# Antibody side chains against a DUF5619 domain-containing protein

The target is a DUF5619 domain-containing protein: MAIDFTQSEIDTIKKHIDGRWQKKDHGVHMGDIEVGGEEKPAAVWEDGYYTFVVLKIADGKYKNMFYFMRDKRFDTGTDEYTDLDECVDSIMKAQADFSLSKNTKGLKVEINKE

The starting antibody Fv, numbered sequentially along each chain: VH: QVQLQESGAEVMKPGASVKISCKATGYTYDEYLDEWVKQRPGHGLEWIGEIIPELDEEYYNEKFKGKATFTADTSSNTAYMQLSSLTSEDSAVYYCARGQNVMEYWGQGTTLTVSS VL: DIELTQSPATLSVTPGDSVSLSCRASQSVFFFLHWYQQKSHESPRLLIKYALFRMSGIPSRFSGSGSGTDFTLSINSVETEDFGMYFCQQTNTELRTFGGGTKLEIK

In silico complex, binder last:
């Protein structure tokens, strides 16, 4: 059976986004994307040059990344999260640190080739 | 209301250079890209490259390196593209476009005709 | 370089028909595919960003789908104002590339 984000999970993601930007209705787009030949649920949102993605790779398992406008993909170096709050919080903090200092320390940096 | 206004049509001789301007009005973000696109009849849209004024960075399609040069004047909110050593292959409509990640706003296009 | 192949090259339809336009990438571009409309003698107009997200002011009859290499722009119940060229663009790589376009014309 296909997995999907529950409403509770969507609300969790939105809570982090709303808390950071102090905006109600900051857009979170939901869709399925192909990873490794399989469709996975994704939550996608944007801020300035940045695009954030949180993937649900299995029930209770999550992956995060952000993109910087020039096809540079970053993640926190953690391949799998089991706590969605931690998953969202860590990628948003990683992006904020990147933005302030352009410092990639603690980030896994890849050029998109897939 | 955001508008991108390009400079007017140009008729040029082979070997000359031309500078096309793109003035933005109504755009209030400091983080943006100014993109340049070429369109010839029958050839669709071709990305030339972009300039990112905040980062002072320029990126060019390899095909246009040495042909196109981008500059920007943030005080006048104007981007420029210079095309050098013009040939008949440079005859086209040239668009500027602006956005933070995608080409959200487009200029009206500048028609360049290169003829002997 | 990523090549984007749009098909068909031309669609001839009657207003009211529903259509699908295809864009296929030579390698994965993830979500980073965007759709533009260009009417005769006009500049391109961004319709859909990141494969799925319709821009503000774009009619709900336009929708996008797909990820990776296979993308579709759908227009439900084509209106006379929809005729023109449609281009896909990828931004997943440093070299941004456009597809060759699909012409939507009146039958």
């Amino acid at each position: 059976m296909a997995i999907d984000f529950t409403q509770s999970e969507i609300d969790t993601i939105k809570k982090h986004i709303d808390g950071r930007w102090q905006k109600k209705d900051h857009g979170v787009h939901m869709g399925d994307i192909e990873v490794g030949g399989e469709e996975k649920p994704a939550a996608v949102w944007e801020d300035g040059y940045y695009t954030f993605v949180v993937l649900k790779i299995a029930d209770g398992k999550y992956k995060n990344m952000f993109y910087f406008m020039r096809d540079k993909r970053f993640d926190t170096g953690t391949d799998e999260y089991t706590d969605l709050d931690e998953c969202v919080d860590s990628i948003m903090k990683a992006q904020a640190d990147f933005s302030l200092s352009k410092n990639t320390k603690g980030l896994k940096v890849e050029i998109n080739k897939e | 209301q955001v508008q991108l206004q390009e400079s007017g049509a140009e008729v040029m001789k082979p070997g000359a250079s031309v500078k096309i301007s793109c003035k933005a009005t109504g755009y209030t973000y400091d983080e943006y890209l100014d993109e340049w696109v070429k369109q010839r009849p029958g050839h669709g849209l071709e990305w030339i490259g972009e300039i990112i004024p905040e980062l002072d960075e320029e990126y060019y399609n390899e095909k246009f390196k040495g042909k196109a040069t981008f500059t920007a004047d943030t005080s006048s909110n104007t981007a420029y593209m210079q095309l050098s050593s013009l040939t008949s292959e440079d005859s086209a409509v040239y668009y500027c476009a602006r956005g933070q990640n995608v080409m959200e706003y487009w200029g009206q296009g500048t028609t360049l005709t290169v003829s002997s | 370089d990523i090549e984007l192949t749009q098909s068909p090259a031309t669609l001839s339809v009657t207003p009211g028909d529903s259509v699908s336009l295809s864009c296929r990438a030579s390698q994965s571009v993830f979500f980073f595919l965007h759709w533009y409309q260009q009417k005769s003698h006009e500049s391109p107009r961004l319709l859909i960003k990141y494969a799925l997200f319709r821009m503000s002011g774009i009619p709900s009859r336009f929708s996008g789908s797909g990820s990776g290499t296979d993308f579709t722009l759908s227009i439900n119940s084509v209106e006379t104002e929809d005729f023109g060229m449609y281009f896909c663009q990828q931004t997943n790589t440093e070299l941004r590339t456009f597809g060759g376009g699909t012409k939507l014309e009146i039958k």

Nothing here rests on binding measurements; every structure and effect is predicted.

## VH loops and the target around Y49 and R70

Round 1 combined VH L33M and N101V. L33 had rested against target Y49 and M69, while N101 touched Y49 and hydrogen-bonded to the G48 backbone. Predicted affinity was higher, and both mutations were kept. M33 contacted only M69, and V101 lay against target E46 and Y49. Nonpolar packing may have outweighed the lost hydrogen bond, though neither mutation was tested alone.

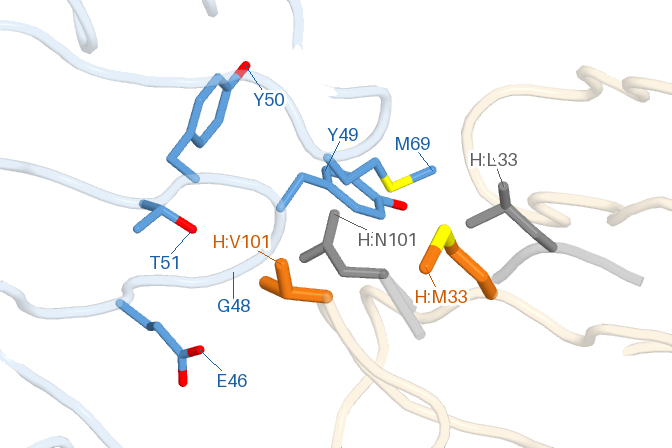
VH N101V and L33M near target E46, G48, Y49 and M69, with old side chains gray, new ones orange and target residues blue. The close-ups each come from a single predicted structure, whose polar contacts are dashed; the text follows the consensus of the predictions, so the two can differ.

Round 2 introduced VH Q100E, at a residue touching target G48, and VL T91D, at one without a stable contact. The modelled interaction got stronger, making this the best design so far. E100 added a hydrogen bond to the G48 backbone, and D91 reached target R70. A carboxylate plausibly suited that arginine, but either mutation could have contributed.

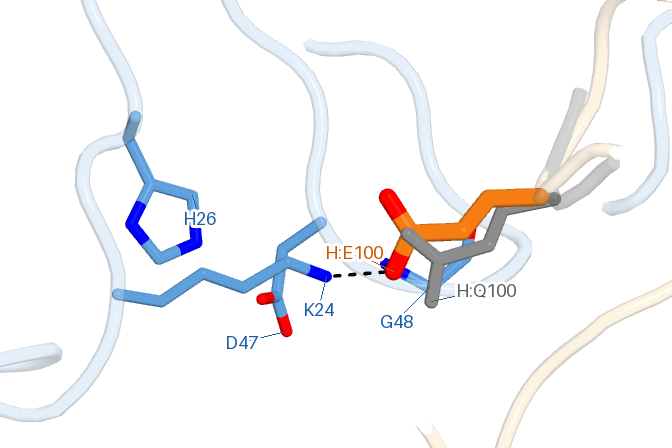
VH Q100E beside target K24, H26, D47 and G48.

Round 3 paired VH D30K with VL E94W. D30 grazed target Y49; E94 made a backbone hydrogen bond to R70 and sat near the like-charged D71. The calculation disfavored the pair, and it was dropped. K30 stayed peripheral, while W94 kept the bond and leaned on D71. An indole may have been a poor partner for that carboxylate.

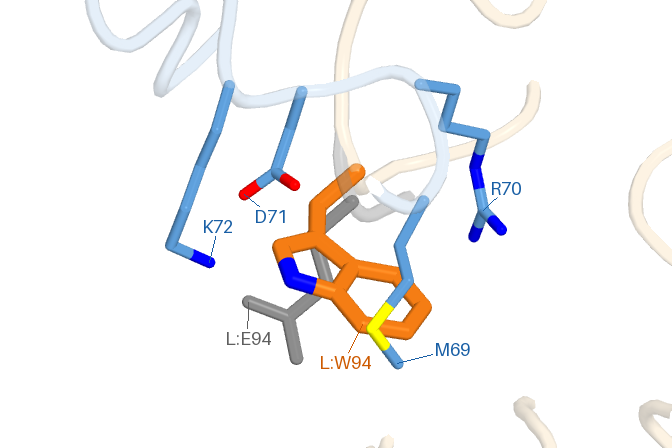
VL E94W beside target M69, R70, D71 and K72.

In round 4, VH Y32R and Y59L replaced tyrosines that, respectively, brushed target Y49 and had no consistent contact. Predicted affinity was essentially unchanged, so the best design so far stood. R32 and L59 only skimmed Y49 and R70, which probably explains the indifference.

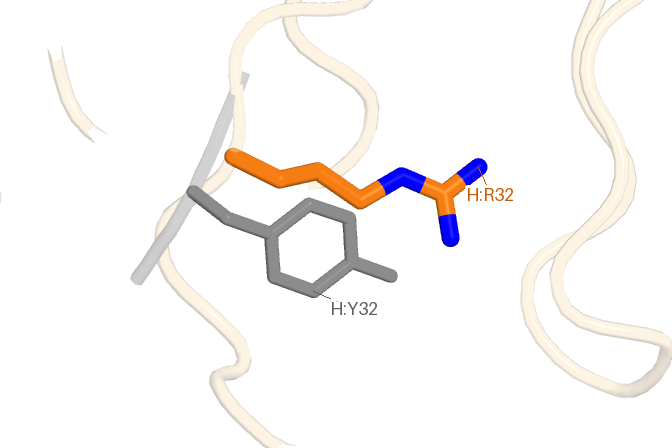
VH Y32R, with no target residue near enough to be drawn.

## VL at the target's strands and the R70 loop

Round 5 tried VL F53Y and D91I. F53 had covered target H29, M30 and V44, and D91 adjoined R70. The modelled interaction became much weaker, and neither mutation was kept. Y53 hydrogen-bonded to the backbone of H29, M30 and G31 but left V44, while I91 lost hold of R70. Either loss could have been costly.

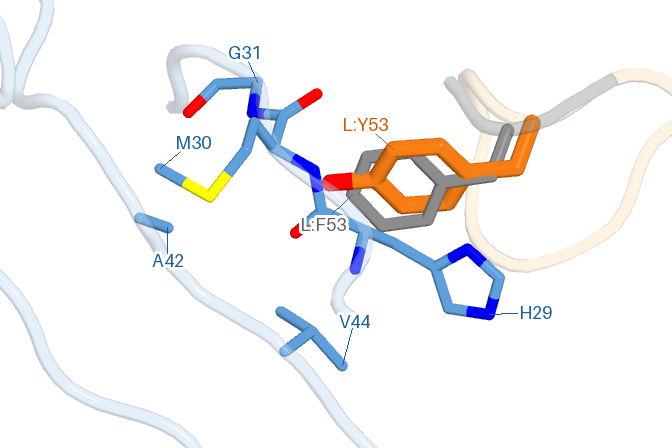
VL F53Y among target H29, M30, G31, A42 and V44.

Round 6 combined VL F53Y, at the ring over target H29, M30 and V44, with VH Y32T, at the fringe of Y49. This pair was strongly disfavored by the calculation and discarded. T32 remained marginal, and Y53 retained only H29. Both designs with Y53 lost its V44 contact, suggesting that a hydroxyl displaced the ring, although the mutation was never isolated.

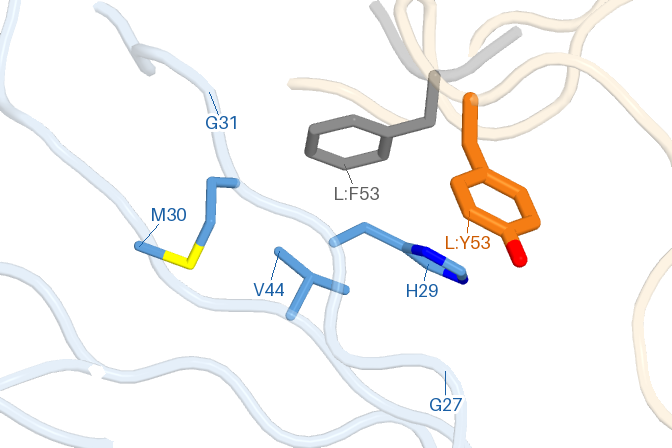
VL F53Y near target G27, H29, M30, G31 and V44.

Round 7 made VL E94Y and R96Y. E94 bonded through its backbone to target R70 near D71, and R96 lay against R70 despite their like charges. Predicted affinity was far lower, and both were rejected. Y96 still touched R70, but Y94 moved to target E114, and VL T93 also lost its bond to R70. Disturbed backbone bonding may have outweighed any relief of repulsion.

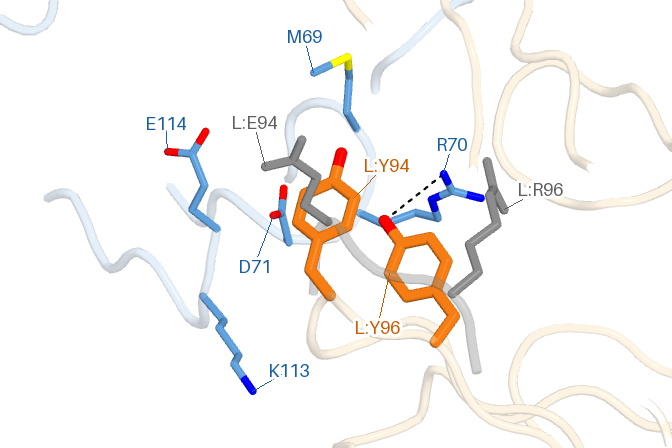
VL E94Y and R96Y around target M69, R70, D71, K113 and E114.

Round 8 joined VL F31L and R96I, changing residues that contacted target I33, V44 and V53, and target R70, respectively. The modelled interaction weakened, so the pair was set aside. L31 reached only I33, and I96 scarcely met R70. Although R70 gained salt bridges, VL residues 92 to 94 lost their hydrogen bonds to it. As in round 7, R96 may have been needed to position this loop.

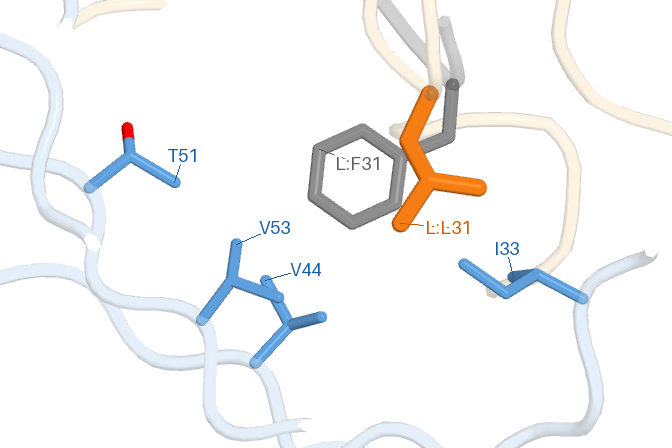
VL F31L facing target I33, V44, T51 and V53.

Round 9 tested VH Y59N, at a position without a lasting contact, and VL Y50S. Y50 had both packed against and hydrogen-bonded to target E46 and T51. Lower predicted affinity ruled the pair out. N59 stayed unengaged, and S50 bonded to target R70 instead. Serine was probably too short to do tyrosine's two jobs.

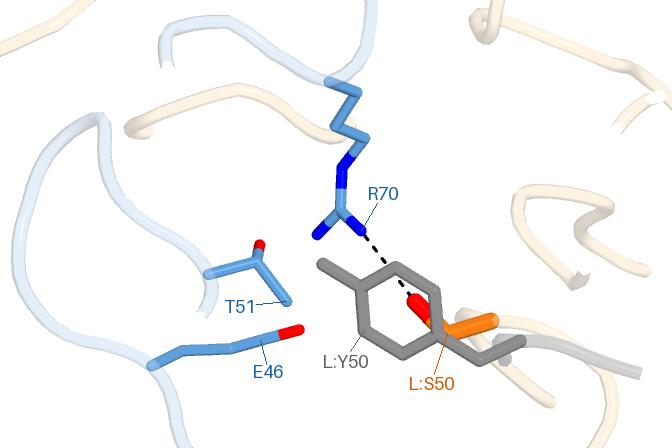
VL Y50S with target E46, T51 and R70.

## VL at the target's C-terminus and the edges of the site

Round 10 brought VL L52K and T93H. L52 rested on target G31; T93 touched N112 and made a backbone hydrogen bond to R70. The calculation disfavored them, and neither was retained. K52 gained a salt bridge to target E39 and a bond to the D32 backbone, but H93 only brushed R70 and D71. New, probably exposed polar contacts may not have repaid those losses.

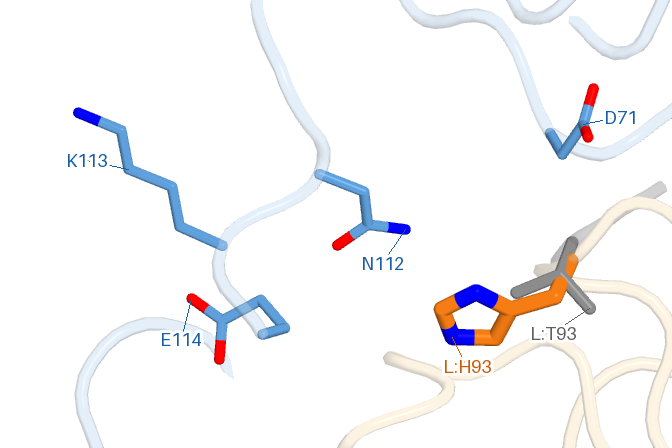
VL T93H near target D71, N112, K113 and E114.

Round 11 combined VH Y29P, where there was no steady contact, with VL T93S, next to target R70 and N112. Predicted affinity fell, leaving the best design so far in place. P29 made no stable contact, while S93 kept the R70 bond and traded N112 for a hydrogen bond to E114. The contacts gave no clear explanation; proline might have strained its loop.

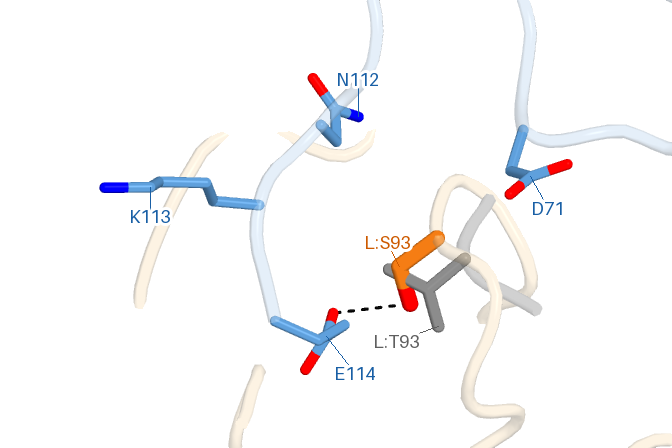
VL T93S near target D71, N112, K113 and E114.

Round 12 examined VL Y50I and L52G, whose original side chains met target E46 and T51, and target G31, respectively. The modelled interaction was weaker, and both were dropped. I50 touched V44 and E46 without hydrogen bonding, and G52 barely reached H29. Losing the hydroxyl, the leucine's packing, or both was the likely cost.

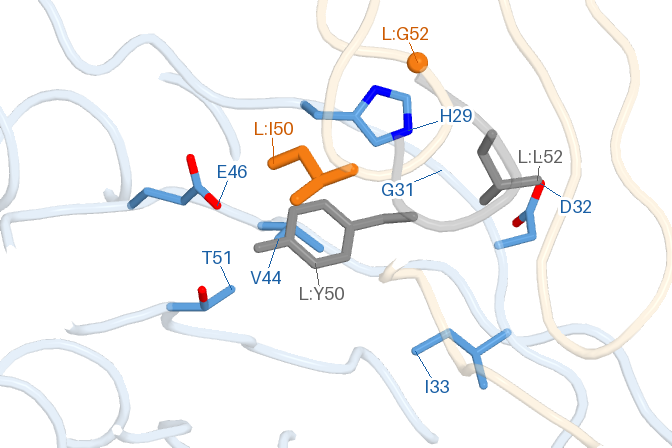
VL Y50I and L52G against target H29, G31, I33, V44, E46 and T51.

Round 13 paired VL F31I, on the patch formed by target I33, V44 and V53, with VL R54L, which had no persistent partner. The calculation showed no real preference, and the pair was not adopted. L54 remained unengaged. I31 held I33 and V44 while VL F30 picked up V53, so shared coverage apparently sufficed.

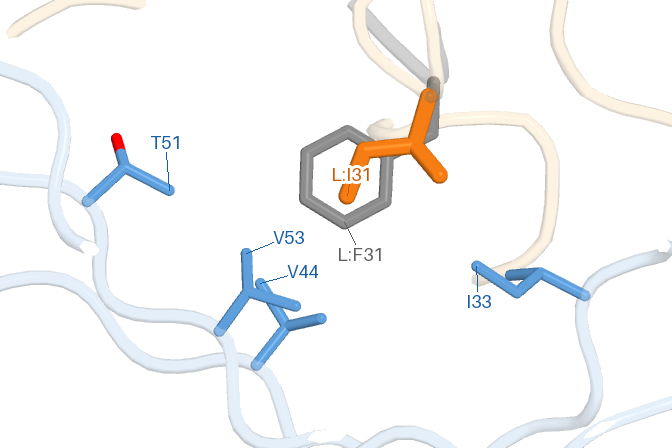
VL F31I facing target I33, V44, T51 and V53.

Round 14 substituted VL L52Y and D91L, at residues adjoining target G31 and R70. Predicted affinity came out much lower, and neither was kept. Y52 exchanged G31 for a hydrogen bond to the D32 backbone; L91 touched R70 but offered no countercharge. Together with round 5, this suggested that position 91 needed its acid, though both rounds included a second mutation.

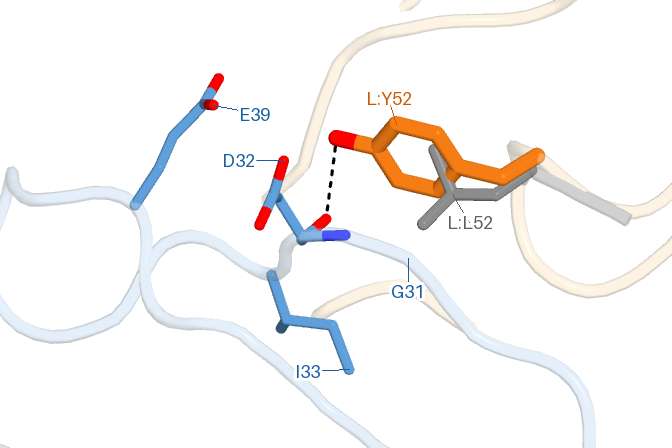
VL L52Y near target G31, D32, I33 and E39.

## VL around target Y67 and R70

Round 15 made VL Y50T and N92H. Y50 bonded to target E46 and T51, and N92 to N112 and the R70 backbone. The result was disfavored by the calculation and discarded. The pose shifted: T50 kept only E46, H92 left N112 for Y67 while still bonding to R70, and VH E50 lost its salt bridge to R70. All three replacements of VL Y50 had lost T51, hinting that tyrosine's reach mattered.

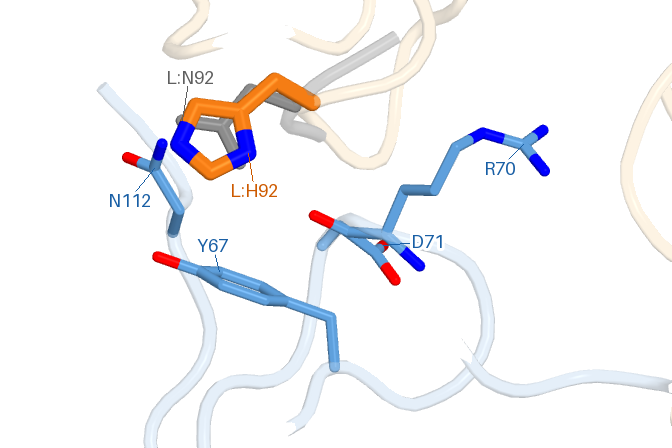
VL N92H among target Y67, R70, D71 and N112.

Round 16 combined VL F32L and E94R. F32 had touched target Y67 and R70, while E94 bonded through its backbone to R70 beside the acidic D71. The modelled interaction strengthened, and both mutations were carried forward. L32 kept Y67. R94 kept the R70 bond, formed a salt bridge with D71 and hydrogen-bonded to the M69 backbone, while VL D91 gained a salt bridge to R70. Turning repulsion into attraction probably helped, despite R94 lying near R70, but F32L may have shared the credit.

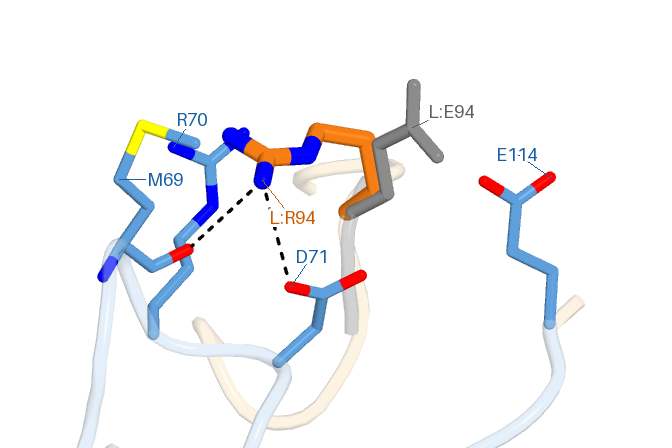
VL E94R beside target M69, R70, D71 and E114.

## What the target asks of a binder

The round 16 design was the best overall, with a confidently modelled interface and much higher predicted affinity than the start. It carried VH L33M, Q100E and N101V, and VL F32L, T91D and E94R.

Its sequence: VH: QVQLQESGAEVMKPGASVKISCKATGYTYDEYMDEWVKQRPGHGLEWIGEIIPELDEEYYNEKFKGKATFTADTSSNTAYMQLSSLTSEDSAVYYCARGEVVMEYWGQGTTLTVSS VL: DIELTQSPATLSVTPGDSVSLSCRASQSVFFLLHWYQQKSHESPRLLIKYALFRMSGIPSRFSGSGSGTDFTLSINSVETEDFGMYFCQQDNTRLRTFGGGTKLEIK

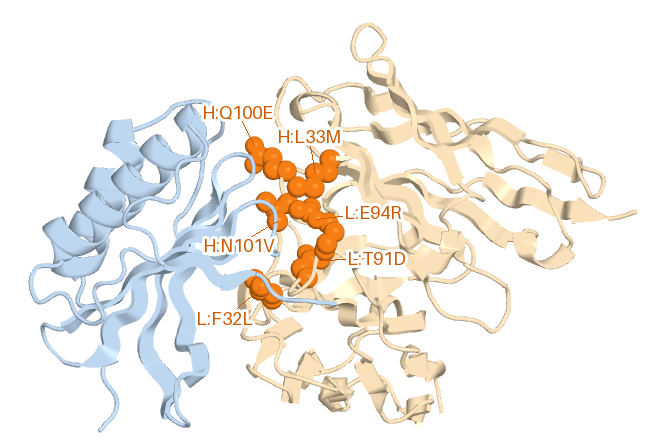
The final complex, with the target pale blue, the binder pale orange and side chains that differ from the start as orange spheres.

All mutations came in pairs, so preferences at single positions are inferences. The predictions favored complementary charges at the target's R70 loop: acids at VH 50 and VL 91 for R70, and arginine at VL 94 for D71. They also favored keeping VL N92, T93 and R96 around that loop and the target's C-terminus.

On the target's strands, the calculation favored nonpolar coverage: phenylalanine or isoleucine at VL 31 over I33 and V44, leucine at VL 52 over G31, and phenylalanine at VL 53 over H29, M30 and V44. Target E46 and T51 were best served by VL Y50, with both ring and hydroxyl. In the favored design, VH M33, I52 and V101 covered target M69 and Y49, and VH E100 adjoined G48.

The predictions argued against nonpolar residues at VL 91, tyrosine at VL 53, large aromatics at VL 94 and smaller side chains at VL 50. They also cautioned against trading packing for extra hydrogen bonds on the strands, or removing VL R96 merely because it lay near a like charge.